# Minibinder variants against UPF0235 protein HYPDE_39368

The target is UPF0235 protein HYPDE_39368 from Pseudomonadota.

Target sequence: MSDVRDGAFPERKPWRHGAACVIAHFRLTPKSSKDAVEGVTSTSDGPAFQARVRAVPEHGAANEALEELVARWLNLPKRSVSLASGGKSRLKALRIAGEPEALDRLLQMKINEFQR

Starting binder: SSRERDKRELRRAGRRLLRVVNEGRYGLFEAALNEIVFWARRLGLVRQAEDFRRNMRAALADAERTGDERDFKLLARMMIDGLLDNIQ

All structures and binding outcomes here are computational estimates, and none has been measured.

1. F52S/L75W/G82S makes predicted affinity much lower than that of the starting design, the first parent, and leaves no reliable binding mode. In the parent, binder Leu75 rests on target Leu106, while binder Phe52 and Gly82 graze target Asn75. Tryptophan may be too large for its site, but its effect cannot be separated from those of the two serines.

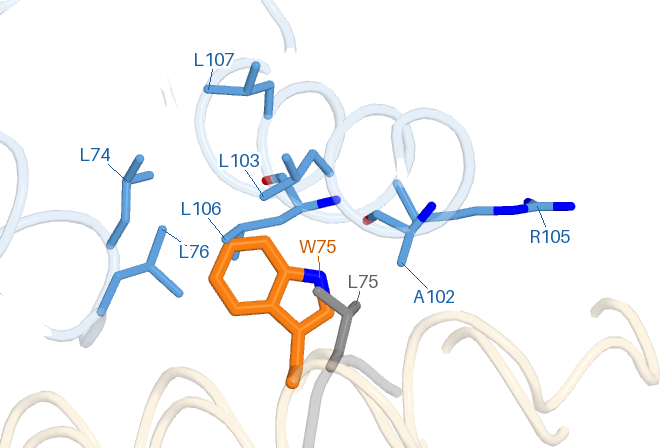
L75W overlaid on the parent's pose near target Ala102, Arg105 and Leu106, with the old side chain gray, the new one orange and target residues blue. Here and below, any dashes link polar atoms that lie close in one sampled model; the text goes by what most predictions agree on, which may be fewer bonds.

2. With A58I/D71R/M79G, the modelled interaction gets much weaker and the binder's placement becomes uncertain. Binder Asp71 forms a salt bridge with target Arg105 in the parent, so arginine there may be repelled. Glycine also removes the binder Met79 side chain that lies against target Asn75, and may loosen helix 4.

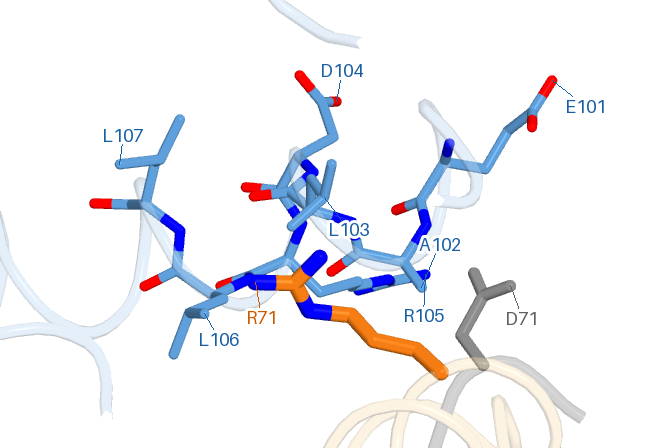
D71R on the parent's pose, beside target Glu101, Ala102 and Arg105.

3. Predicted affinity is far lower for R54M/N55Y/D71Y/L74R, which yields no dependable complex. The parent's Asn55 hydrogen-bonds to target Asn75 and Lys110, a role a bulky tyrosine probably cannot fill. The variant also gives up the Asp71 salt bridge and puts a charge in place of binder Leu74, which sits against target Glu99.

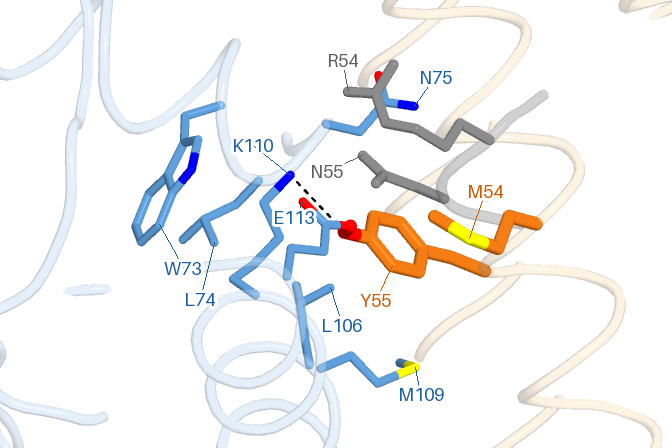
N55Y and R54M with target Asn75, Lys110 and Glu113.

4. D62Q/D71R/M78D/L84E greatly weakens the modelled interaction, and its contacts cannot be assigned. Two of the binder's acidic partners for target Arg105 disappear together. Binder Met78 normally nestles against target Leu76 and Leu103, where burying an aspartate is likely to be costly.

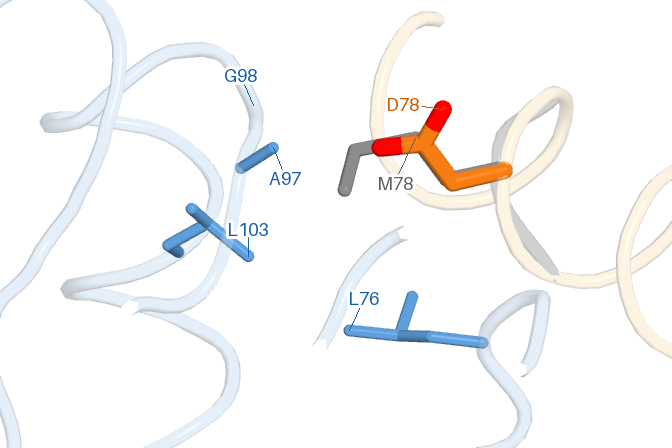
M78D superimposed on the parent's pose, near target Leu76 and Leu103.

5. For A58E/D62N/L75M, predicted affinity is lower. Binder Glu58 gains a salt bridge to target Arg116, but Asn62 loses the one to target Arg105. Binder Met75 reaches target Arg105 as well as Leu106, while binder Ala59 slips off target Met109. The new contacts apparently do not repay the losses.

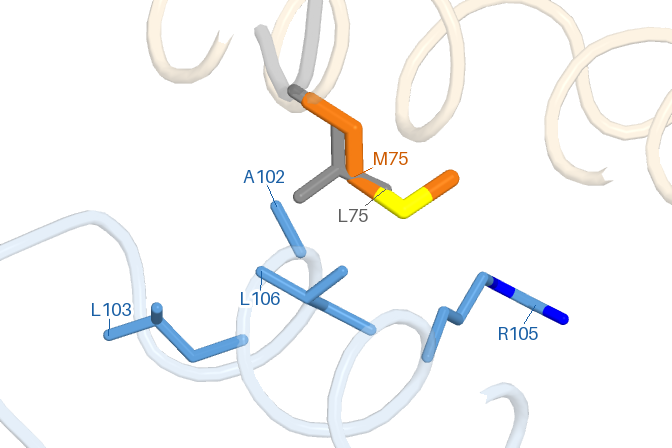
L75M beside target Arg105 and Leu106.

6. R47Q/F52H/D85S gives a much weaker modelled interaction, even though Gln47 removes a positive charge near target Arg72. Binder Ser85 still meets target Pro77, but lacks the aspartate's hydrogen bond to the target Lys78 backbone and its salt bridge with target Arg79. That loss is a plausible cause, although replacing binder Phe52 may also matter.

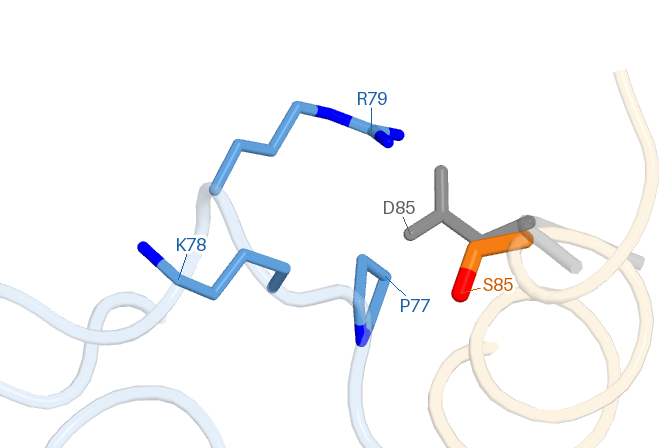
D85S with target Pro77, Lys78 and Arg79.

7. Q48Y/M78V/D85W lowers predicted affinity sharply, leaving no trustworthy placement. Valine is shorter than binder Met78 and may not reach target Leu76 and Leu103. Tryptophan cannot reproduce the polar contacts of binder Asp85 with target Lys78 and Arg79.

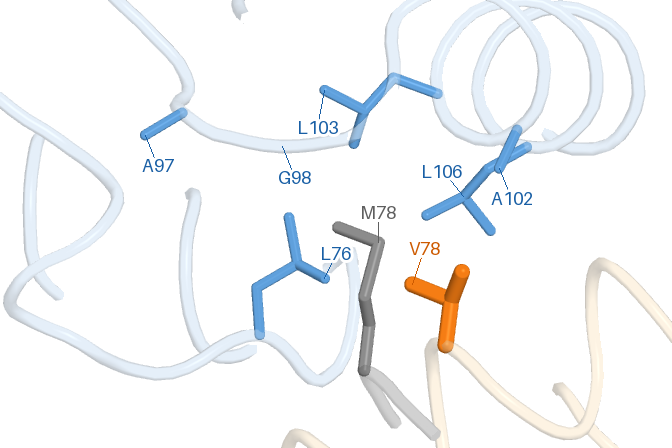
M78V among target Leu76, Gly98, Ala102 and Leu103.

8. The modelled interaction gets far weaker with N55A/T66W/M79T/G82Y, and no clear binding mode emerges. Alanine cannot make the hydrogen bonds of binder Asn55, and threonine shortens the Met79 side chain facing target Asn75. Tyrosine may also crowd target Asn75 to Pro77, which pass close to binder Gly82.

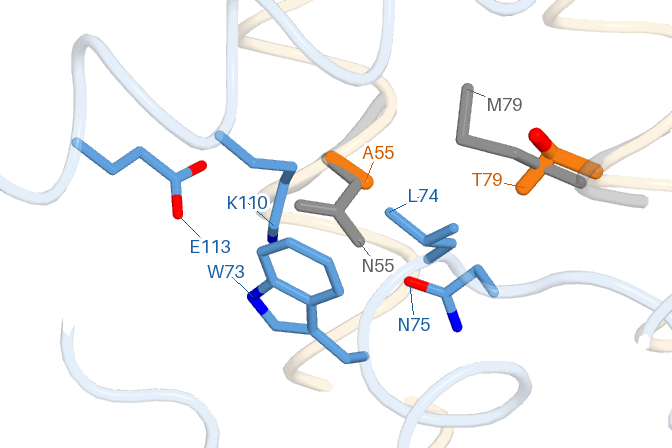
N55A and M79T laid over the parent's pose, near target Asn75 and Lys110.

9. Q48A/E50L/F52L/G82D has much lower predicted affinity and no settled position on the target. These binder residues make little or no target contact in the parent, so lost contacts do not explain the result. Aspartate may fit poorly beside target Leu76 and Pro77.

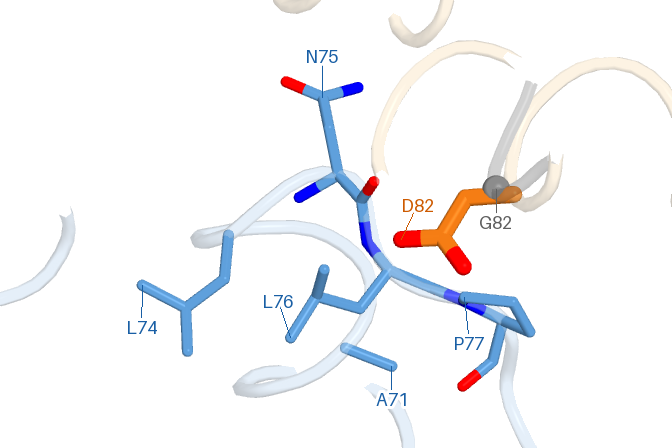
G82D on the parent's pose, next to target Asn75, Leu76 and Pro77.

10. F52V/M56Q/K73R makes the modelled interaction much weaker, with no reliable complex. Of the original residues, only binder Phe52 reaches the target, lightly, at Asn75. The contacts offer little explanation, though losing two large hydrophobic side chains may disturb the binder's own packing.

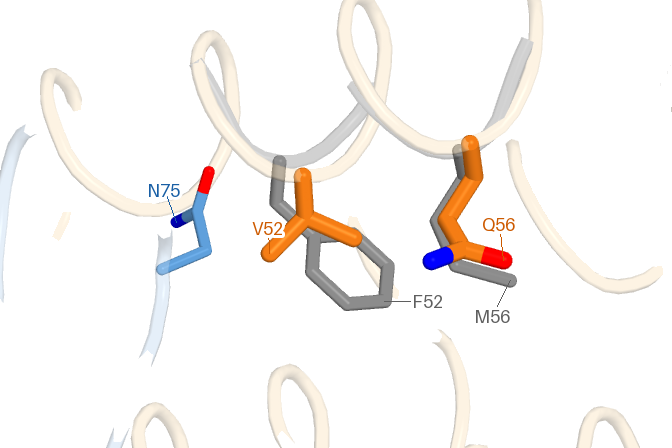
F52V and M56Q overlaid on the parent's pose, with target Asn75.

11. With D68R/D71I/M79Q, predicted affinity is higher, and this variant becomes the parent. Where binder Met79 only leaned on target Asn75, Gln79 hydrogen-bonds to that residue and to the backbone of target Leu74 and Asn75. Binder Ile71 keeps the packing against target Glu101, Ala102 and Arg105, and binder Arg70 gains a salt bridge to target Glu101. Together these appear to outweigh the loss of the Asp68 and Asp71 salt bridges to target Arg105.

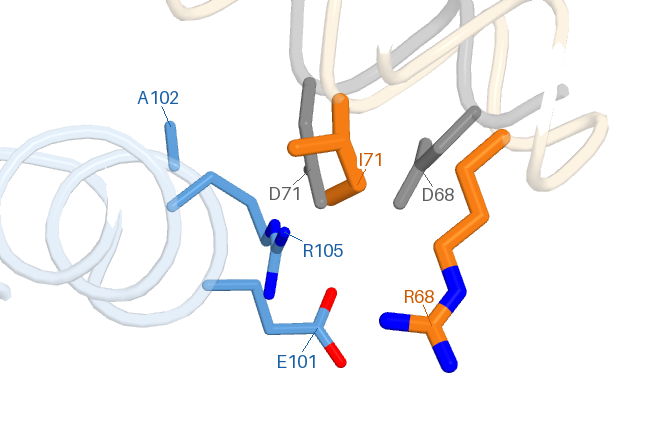
D71I and D68R with target Glu101, Ala102 and Arg105.

12. Q48R/D51N/E64Q/L75I strengthens the modelled interaction, and all four replacements are carried forward. Binder Asp51 had no lasting contact, whereas Asn51 hydrogen-bonds to target Lys110 and the backbone of target Arg72 and Trp73. An amide can donate to backbone carbonyls as a carboxylate cannot, which may contribute. Binder Arg48 now lies against target Arg72 despite their like charges, Ile75 shifts from target Arg105 and Leu106 to Ala102, and binder Gln64 stays clear.

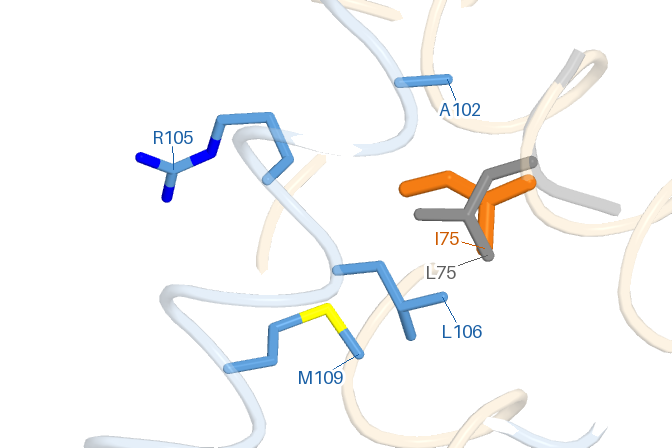
L75I near target Ala102, Arg105 and Leu106.

13. Predicted affinity is much lower with R48L/F52Y/R70K/I75M. Binder Leu48 only brushes target Arg72, and Lys70 drops the salt bridge to target Glu101. Binder Met75 spreads over target Arg105, Leu106 and Met109, but binder Gln79 loses part of its hydrogen bonding to target Asn75. Wider hydrophobic contact seems a poor exchange for these polar links.

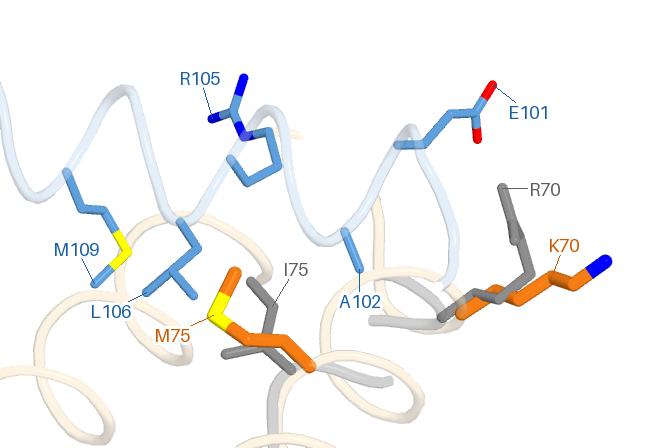
I75M and R70K with target Glu101, Arg105, Leu106 and Met109.

14. R54S/R65A/N86A raises predicted affinity and becomes the new parent. It removes binder arginines near target Lys110 and Arg105, plausibly easing repulsion, and Ser54 holds target Glu113 by a hydrogen bond in place of a salt bridge. Binder Arg48 gains hydrogen bonds to target Asn75 and the Leu76 backbone, and binder Arg47 settles against target Arg72. Binder position 86 has no stable contact before or after.

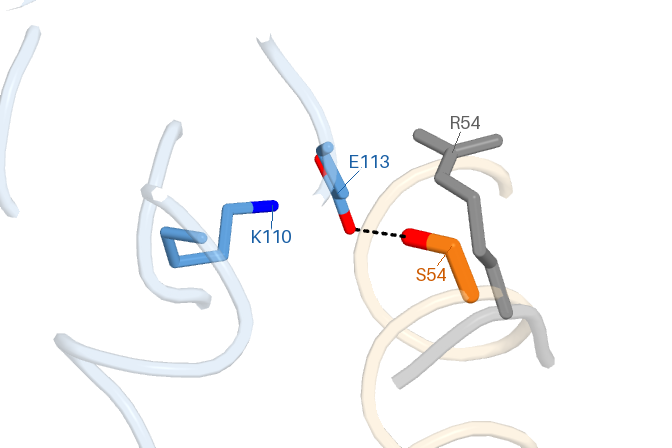
R54S beside target Lys110 and Glu113.

15. A59L/D62W/D81V leaves the modelled interaction far weaker. The new side chains lie against target Met109, Arg105 and Pro77, respectively, but the salt bridge from binder Asp62 is gone. Binder Arg48 and Asn51 also lose hydrogen bonds to the target backbone, suggesting that the added bulk shifts helix 3.

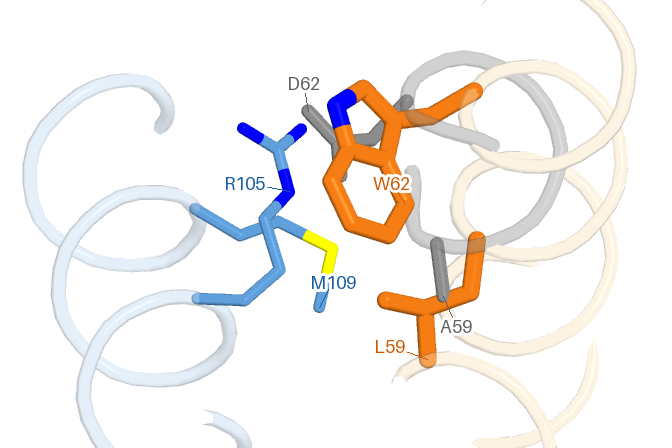
A59L and D62W with target Arg105 and Met109.

16. For R48Q/R68D/I71A, predicted affinity is lower, although binder Asp68 restores a salt bridge to target Arg105. Binder Gln48 keeps a hydrogen bond to target Asn75 but gives up target Arg72 and the Leu76 backbone. Binder Ala71 lacks the isoleucine's packing against target Glu101 and Arg105. Either shortened side chain could account for the decline.

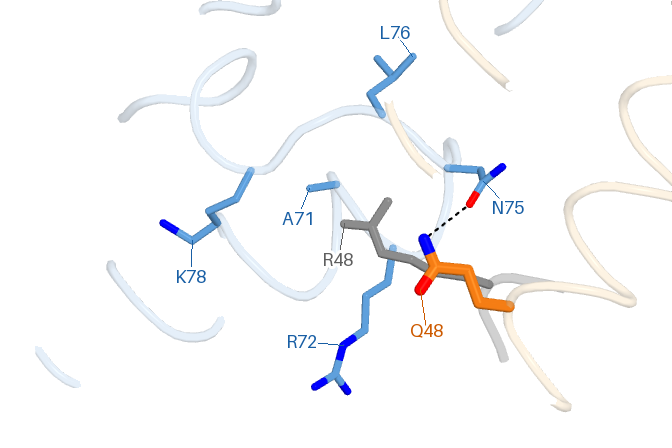
R48Q near target Arg72, Asn75 and Leu76.

17. The modelled interaction gets weaker with R48I/N51V/Q79I. Binder Ile48 and Val51 only skim the target, and Ile79 touches target Asn75 without hydrogen-bonding to it. Binder Asn55 finds new hydrogen bonds to target Trp73 and Asn75, but these apparently cannot make up for the polar side chains removed.

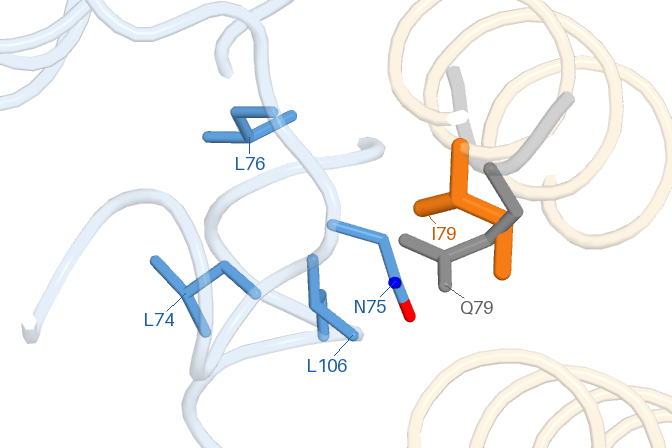
Q79I beside target Leu74, Asn75 and Leu76.

18. F52L/L74Y/G82S lowers predicted affinity. Binder Leu52 and Tyr74 keep their predecessors' contacts, while Ser82 adds a hydrogen bond to the target Asn75 backbone and presses on target Asn75 to Pro77. However, binder Met78, Leu83 and Asp85 lose packing with target Leu103, Asn75 and Pro77, respectively. Even a small side chain at binder position 82 may wedge helix 4 away.

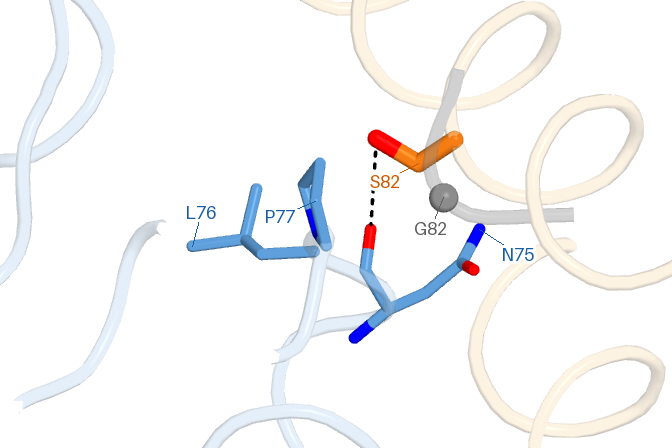
G82S with target Asn75, Leu76 and Pro77.

The best design overall is variant 14, whose predicted affinity is much higher than the starting binder's. It carries Q48R/D51N/R54S/E64Q/R65A/D68R/D71I/L75I/M79Q/N86A.

Final binder: SSRERDKRELRRAGRRLLRVVNEGRYGLFEAALNEIVFWARRLGLVRRAENFRSNMRAALADAQATGRERIFKLIARMQIDGLLDAIQ

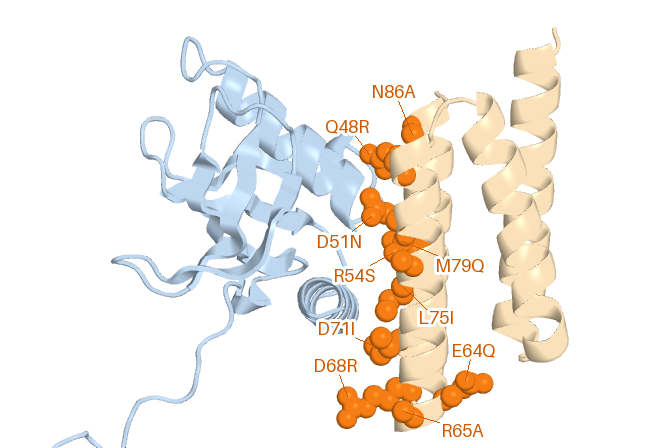
The final complex, with the target pale blue, the binder pale orange and side chains that differ from the start as orange spheres.

The predictions favor a binder whose helices 3 and 4 offer hydrogen bonds to target Arg72 through Lys78, especially to the backbone. Binder Arg48, Asn51, Asn55, Gln79 and Asp85 do this, and the two asparagines also engage target Lys110. Beside them, medium-sized hydrophobic residues (binder Ile71, Leu74, Ile75 and Met78) cover the target surface around Ala102, with Met78 reaching target Leu76 and Leu103. The favored design also keeps binder Asp62 paired with target Arg105, alanines at 58 and 59 against target Met109, and a small polar residue at 54 for target Glu113.

The predictions disfavor hydrophobic replacements for the hydrogen-bonding residues, loss of the acids at binder positions 62 and 85, and a short or charged residue at 78. Every variant that replaces binder Gly82 or Phe52 also has lower predicted affinity, although Phe52 has little contact with the target. Because replacements always come in groups, each of these position-specific preferences remains an inference.